Target, bacterial S-adenosylmethionine decarboxylase proenzyme: MSPLGSHIILEMYDCPPERLDDVACVLDALRTAAKRARSTLLAENHHRFDPQGVTAIALLAESHISIHTWPELGYAAADVFTCGAHTDPQAACEVLVAALGAGRHEQRNMPRGVLPPVRPVRLPRAAEG

Starting binder: DDDDDDDLTEDERERRELRRRKRRIVANLMMSQQDILAGFALLLRELRNDPGMRRRYEEMVEFMKEIRDFTMELIRKILDDN

The predicted pose of the binder on its target:
Amino acid sequence: MSPLGSHIILEMYDCPPERLDDVACVLDALRTAAKRARSTLLAENHHRFDPQGVTAIALLAESHISIHTWPELGYAAADVFTCGAHTDPQAACEVLVAALGAGRHEQRNMPRGVLPPVRPVRLPRAAEG
Amino acid sequence: DDDDDDDLTEDERERRELRRRKRRIVANLMMSQQDILAGFALLLRELRNDPGMRRRYEEMVEFMKEIRDFTMELIRKILDDN
Repeated sequence: MSPLGSHIILEMYDCPPERLDDVACVLDALRTAAKRARSTLLAENHHRFDPQGVTAIALLAESHISIHTWPELGYAAADVFTCGAHTDPQAACEVLVAALGAGRHEQRNMPRGVLPPVRPVRLPRAAEG
Repeated sequence: DDDDDDDLTEDERERRELRRRKRRIVANLMMSQQDILAGFALLLRELRNDPGMRRRYEEMVEFMKEIRDFTMELIRKILDDN
């Protein structure tokens, strides 16, 4: 049984800080990711934090893509959530990794619209070595 | 009773399809809002506990409110048939 949606949690490490603090770069990455996911971008919003860092959100007909950046850590976290068999959320993740220049990344794919698992899985904390 | 679509004009059929698409989009956006706000809440807990991050915490709280309003406004526009 195919799930109703696909939810990818993407962790990006060792990103060049200047890309992570560049609003235009982050927004362009989001727009390109939405297009490559075969999704329809309805609206976007962002905030640049003082002194640095960006949070940006793309609202899609198929759900959303979001990203949070910490230039001081070379780290970005993205949330790619798309509903519909026509979408390609993995392609969106590949765009984000490339556009933000991640040296290393990890992702966890979670199908949505399937029966819940018997036991919940705990995610490790970010300080895990 | 099993041929309701056959009784519709082409214009009525198109409007019914549009309403279905809009309802699906709204459902997707409601799910997005829940996920986005939950993620913000987790980030806010981490930022609140770090005195060096007070400005980022305050900015994130305000942005979370802005995103909630922004998403609801988009949903309202989609539900409005002009």

The site was a largely β-sheet face of the target with its bordering loops. The binder's second helix ran from target A61 and S63 across H64 and I57 to H68 and W70. Its third helix lay alongside, covering target L42 to D50. All structures and effects described here were predicted, and none rests on a binding measurement. Each trial mutated the incumbent, the best binder up to that point, and was judged against it.

Trial 1 made L43I in the binder's second helix, and the predicted effect was positive. Both leucine and isoleucine packed against target H68 and W70. The β-branched shape may have fitted these rings better, though the unchanged contacts offered no explanation. I43 was carried forward.

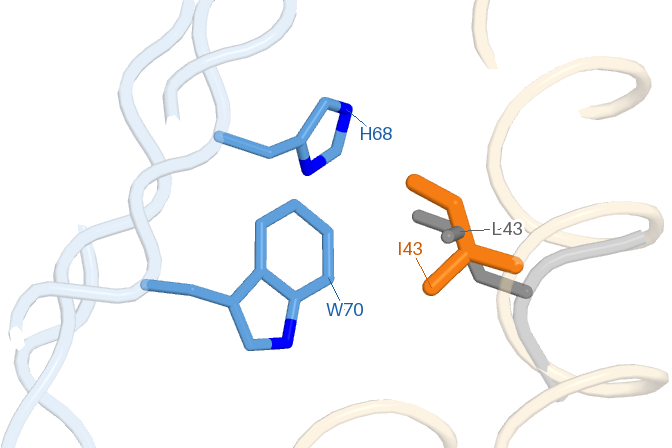
L43I beside target H68 and W70, with the old side chain in gray, the new one in orange and target residues in blue. The close-ups each come from a single predicted structure, whose polar contacts are dashed; the text goes by what most predictions agree on, which may be fewer bonds.

With E59L, in the third helix, predicted binding was much weaker in trial 2. The glutamate had hydrogen-bonded to target H47 and the backbone of D50, whereas leucine kept only the packing on F49. Binder F40 and I43 also lost contacts, and gains elsewhere did not compensate. The polar bonds were probably worth more than relief from the nearby negative charge of target D50.

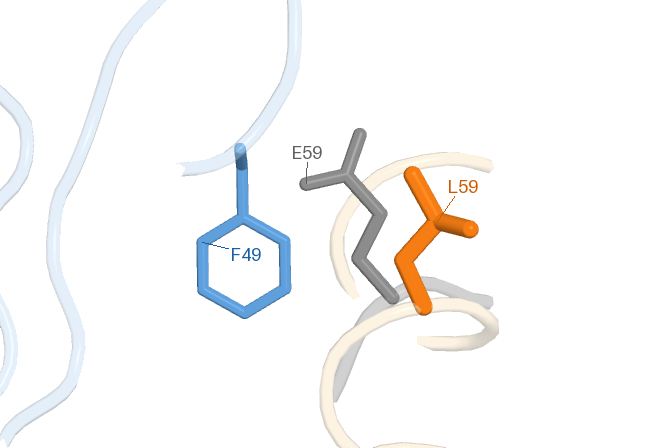
E59L near target F49, with the old binder laid onto the new pose.

Trial 3, D35N in the second helix, left the modelled interaction about the same. Asparagine still rested on target F81 but gave up the salt bridge to R112, which suggested that this ion pair contributed little. The incumbent kept D35.

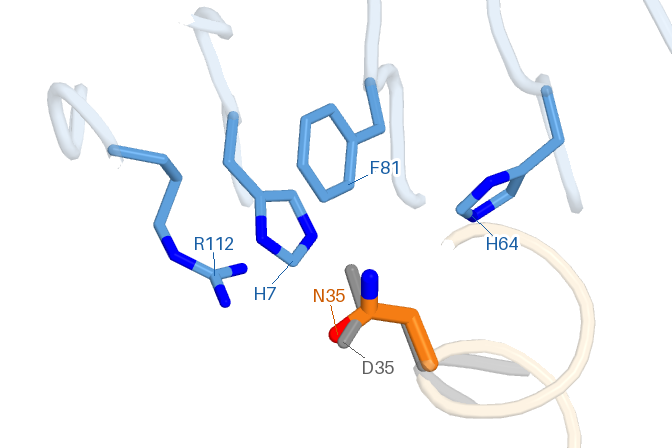
D35N among target H7, H64, F81 and R112.

Trial 4 tried R55N in the third helix, and predicted binding was weaker. Arginine had lain against target D50 and formed a salt bridge with it. The short, neutral asparagine made only a backbone hydrogen bond to that residue, apparently a poor exchange.

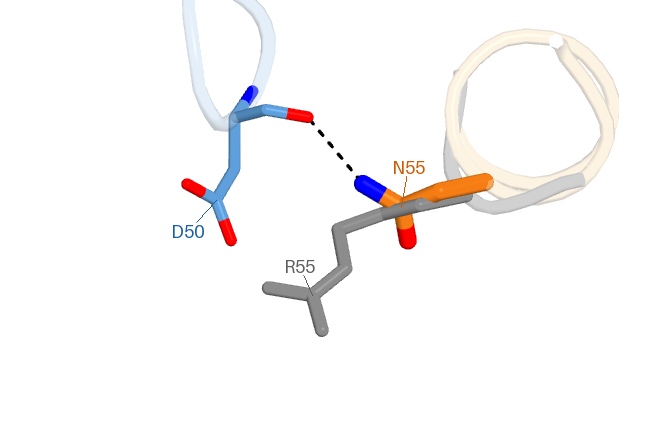
R55N next to target D50.

For F40Y, in trial 5, the predicted effect was negative. From the second helix, phenylalanine had packed on target T55, I57 and H68, and tyrosine lost the contact with I57. Accommodating the hydroxyl may have displaced the ring from its hydrophobic partner.

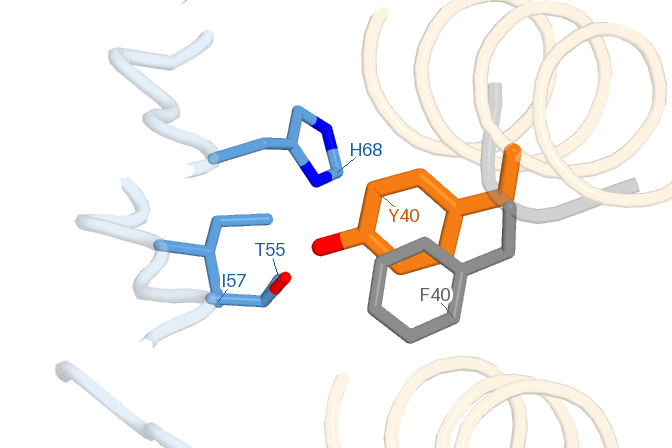
F40Y with target T55, I57 and H68.

Trial 6 combined F63W/E66K in the third helix, and the modelled interaction got much weaker. Tryptophan retained the packing on target N45, H46, H47 and T55 and added a hydrogen bond to T55. Lysine, however, lost the glutamate's bond to target N45, and binder F40 came off T55 and I57. The bigger ring may have crowded F40, but the two mutations could not be separated.

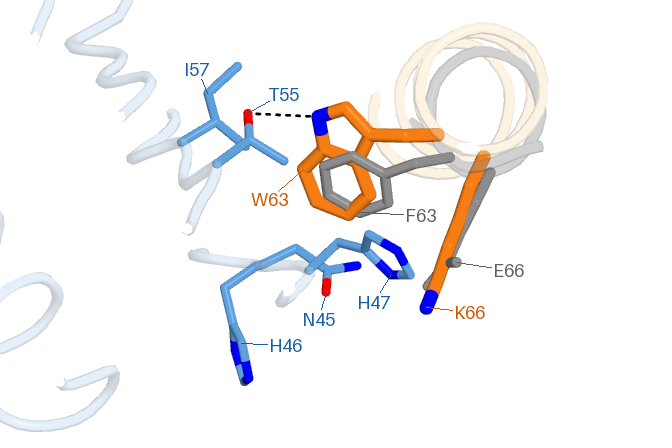
F63W/E66K near target N45, H46, H47, T55 and I57.

Trial 7 introduced M53Y in the loop between the two helices, and predicted binding was stronger. Methionine had only grazed target W70 and E72. Tyrosine packed against both and hydrogen-bonded to E72, so its ring and hydroxyl each seemed to have found a suitable partner. Y53 joined I43 in the incumbent.

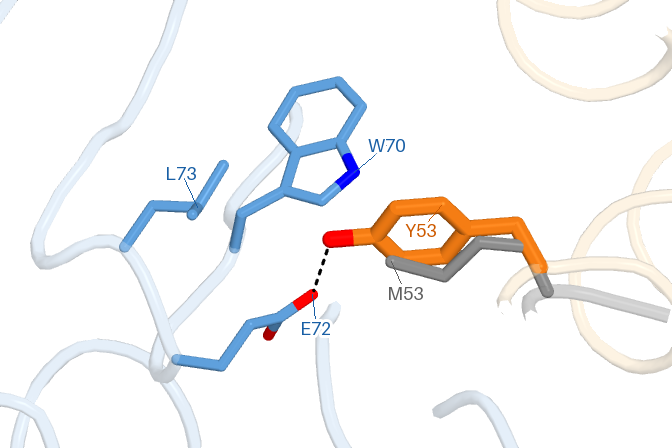
M53Y beside target W70, E72 and L73.

R56K, in the third helix, had an essentially neutral predicted effect in trial 8. Like arginine, lysine packed on target F49 and W70 and bonded to the backbone of T69. A long aliphatic stem with a basic tip appeared sufficient, and R56 stayed.

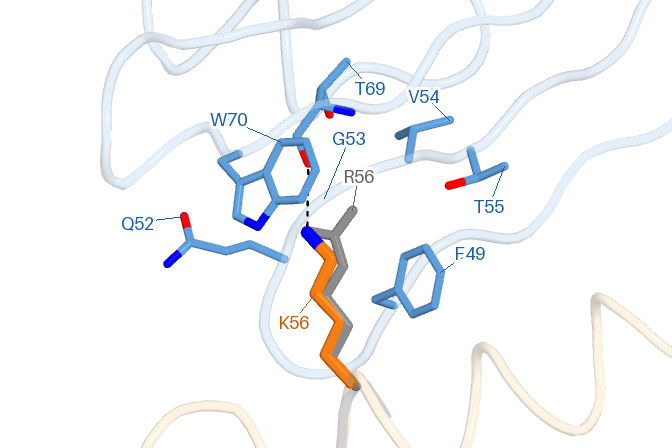
R56K with target F49, T69, W70 and neighbouring residues.

In trial 9, I36M/F40W in the second helix made the modelled interaction weaker. Methionine kept target I57 but lost H64, while tryptophan gained a hydrogen bond to H68 and, like tyrosine before it, lost I57. Binder S32 also lost its bonds to target S63, and binder L29 its contact with L42. This fitted a tight space around position 40, although either mutation could have been responsible.

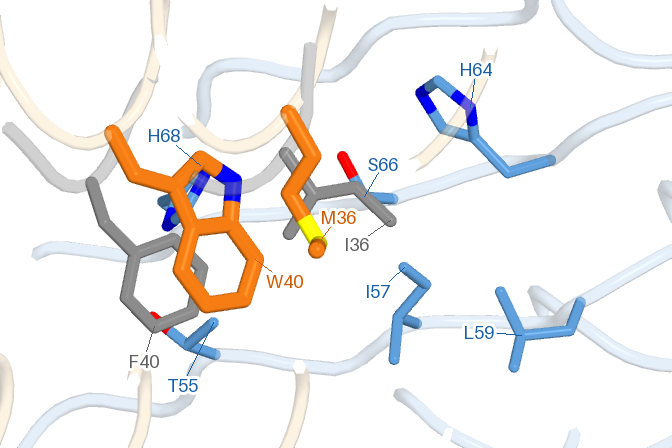
I36M/F40W over target T55, I57, H64 and H68.

Trial 10 paired L29Q/F40Y, also in the second helix, and predicted binding was weaker. Glutamine traded hydrophobic packing on target L42 for a hydrogen bond to the backbone of L60. Y40 again missed target I57, and binder I67 lost it too. Since F40Y had been unfavourable alone, the glutamine's own effect remained uncertain.

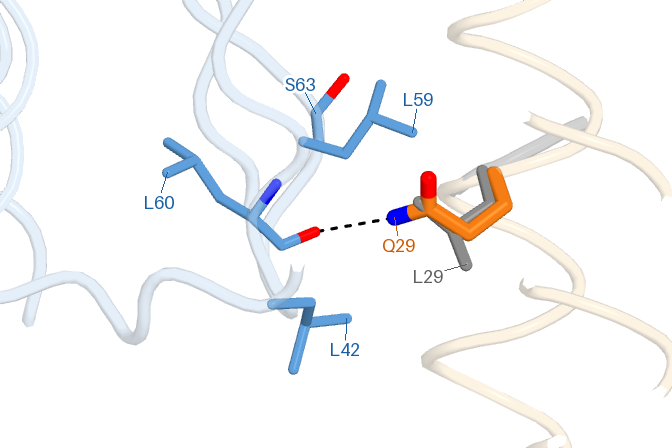
L29Q near target L42, L59, L60 and S63.

The predicted effect of E59L/M60L, in trial 11, was strongly negative. Both leucines packed on target F49, but the hydrogen bonds from position 59 were gone. The pose shifted, breaking contacts from binder L29 and S32 on the other helix. E59L alone had caused a large loss, so little could be concluded about M60L.

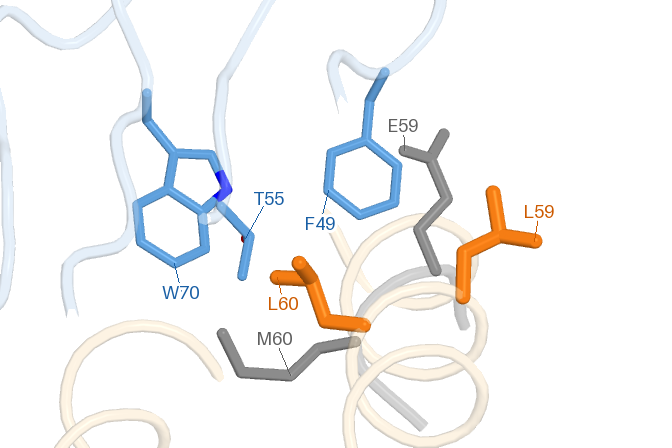
E59L/M60L near target F49, T55 and W70, with the old binder laid onto the new pose.

Trial 12 tested R56N, and the modelled interaction got much weaker. Asparagine still touched target F49 but reached neither W70 nor the T69 backbone. Binder R55 lost its packing on target D50, and binder S32 its bonds to S63. Given that lysine had been tolerated, this position probably needed length, perhaps together with positive charge.

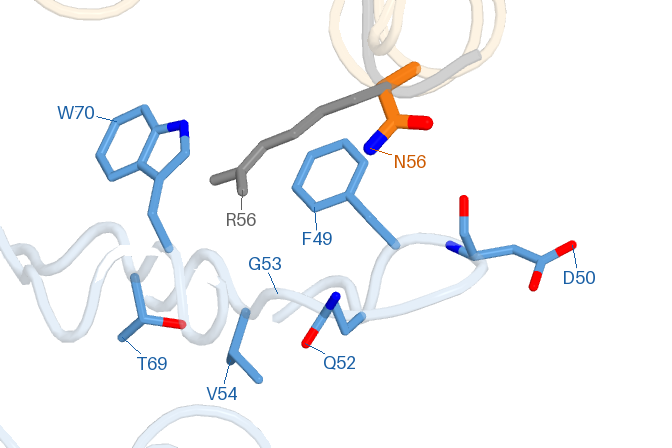
R56N among target F49, D50, T69 and W70.

With E46D, in trial 13, predicted binding was virtually unchanged. This second-helix glutamate had no stable partner on the target, and aspartate formed a salt bridge with R119. Ion pairs at an interface's edge often gain little because water competes for them, which may have applied here. The mutation was not kept.

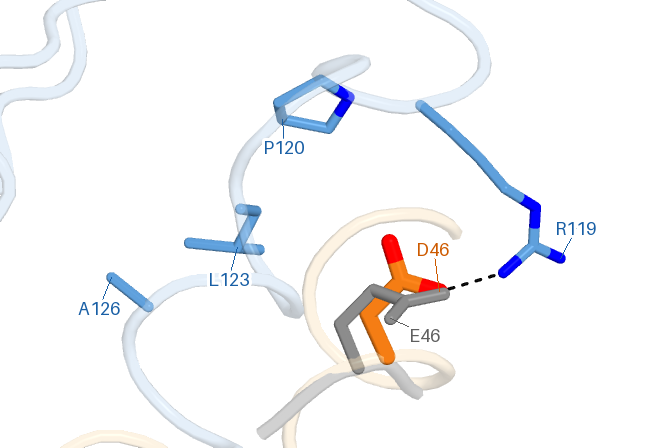
E46D near target R119, P120, L123 and A126.

Trial 14 placed S32L in the second helix, and predicted binding was much weaker. Serine had sat against target S63 and H64, hydrogen-bonding to both. Leucine lost these bonds and packed on L59 and H64, while binder F40 and T71 lost target I57 and L59, respectively. Those wider losses suggested that the extra bulk had wedged the surfaces apart.

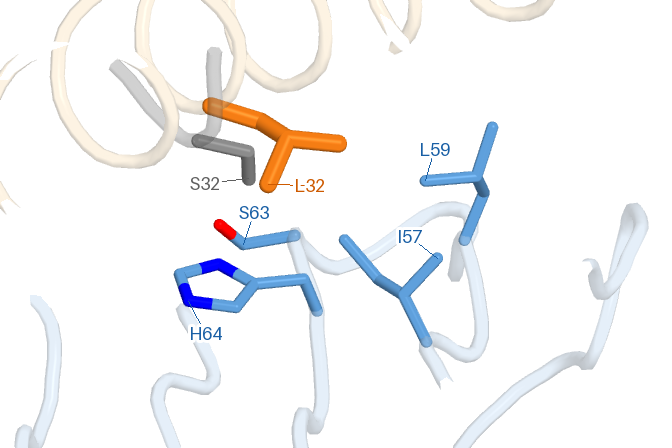
S32L among target I57, L59, S63 and H64.

E59Q, in trial 15, left the modelled interaction much as it was. Glutamine preserved the hydrogen bonds to target H47 and the D50 backbone and removed the like-charge pairing, though binder R55 lost its packing on D50. Set against leucine, this implied that hydrogen bonding mattered here more than charge. E59 was retained.

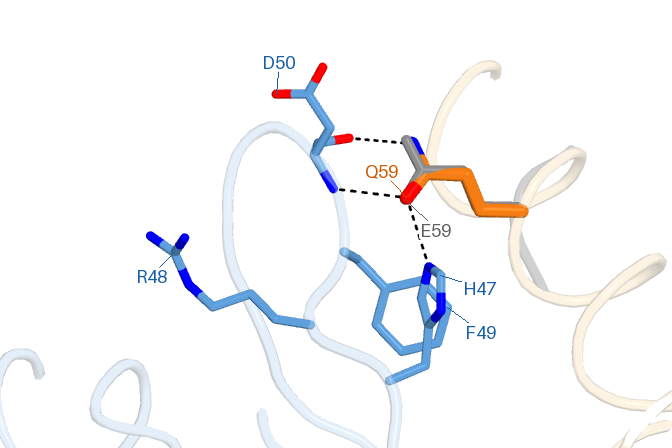
E59Q beside target H47, R48, F49 and D50.

Trial 16 combined S32A/F70W, and the predicted effect was positive. Alanine stayed against target S63 and H64 without the serine's hydrogen bonds. In the third helix, tryptophan kept the phenylalanine's contacts with target A43, E44, N45 and L59 and extended to I57. Neither mutation was tested alone, so neither could be credited. Still, the design improved without the serine hydroxyl, which pointed to bulk as leucine's problem. It also lost the bond from binder E66 to target N45, hinting that this was dispensable. Both mutations entered the incumbent.

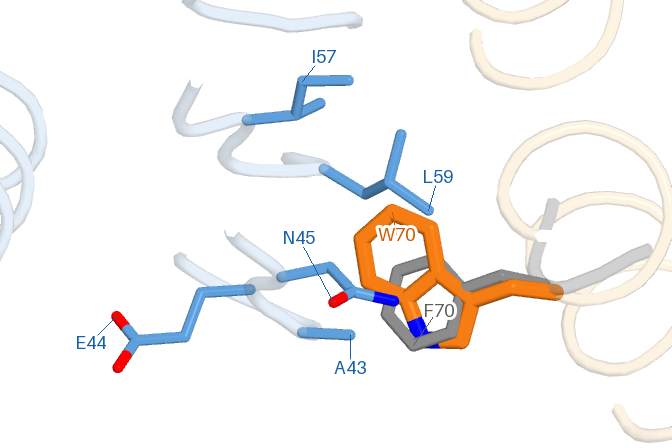
F70W against target A43, E44, N45, I57 and L59.

Trial 17 repeated R56K on this new background, and predicted binding stayed about level. Lysine again reproduced the arginine's contacts with target F49, W70 and the T69 backbone, supporting the idea that either long basic residue would serve. Arginine remained.

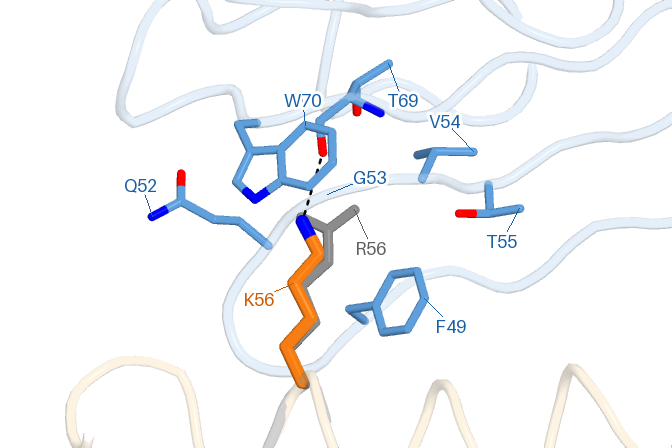
R56K near target F49, T55, T69 and W70.

For R24W, in trial 18, the predicted effect was negligible. This second-helix arginine had made no lasting target contact, whereas tryptophan packed on target E62 and C83. The added contacts brought no clear benefit, possibly because they lay at the exposed rim, and the mutation was not adopted.

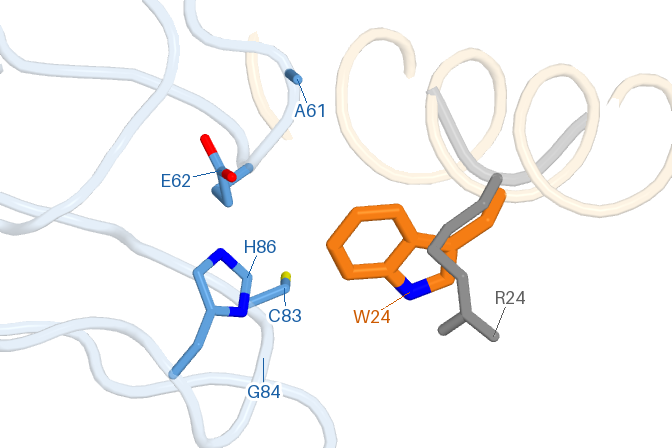
R24W beside target A61, E62, C83, G84 and H86.

The best design overall came from trial 16 and carried S32A/L43I/M53Y/F70W. Its predicted binding was much stronger than that of the starting binder, and its interface was modelled with confidence.

Final binder: DDDDDDDLTEDERERRELRRRKRRIVANLMMAQQDILAGFALILRELRNDPGYRRRYEEMVEFMKEIRDWTMELIRKILDDN

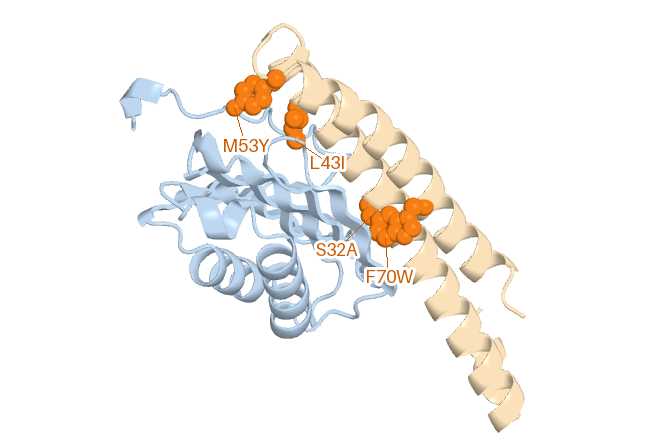
The final complex, with the target in pale blue, the binder in pale orange and side chains that differ from the start as orange spheres.

Taken together, the predictions favoured a closely fitted hydrophobic core over target T55, I57, L59 and H68. In the best binder this came from L29, I36, F40, F63, I67 and W70, with phenylalanine preferred at 40 and a small residue at 32, facing target S63 and H64. Target W70 was best served by isoleucine at binder position 43 and tyrosine at 53, which also bonded to target E72. Around target H47 to D50, the models favoured arginine at binder position 55, arginine or lysine at 56, and glutamate or glutamine at 59.

The changes to avoid, by these predictions, were bulk at binder position 32, larger rings at 40, short neutral residues at 55 or 56, leucine at 59 and the F63W/E66K pair. Peripheral contacts from positions 24, 35 and 46 made little difference, and a new hydrogen bond did not rescue designs that lost core packing.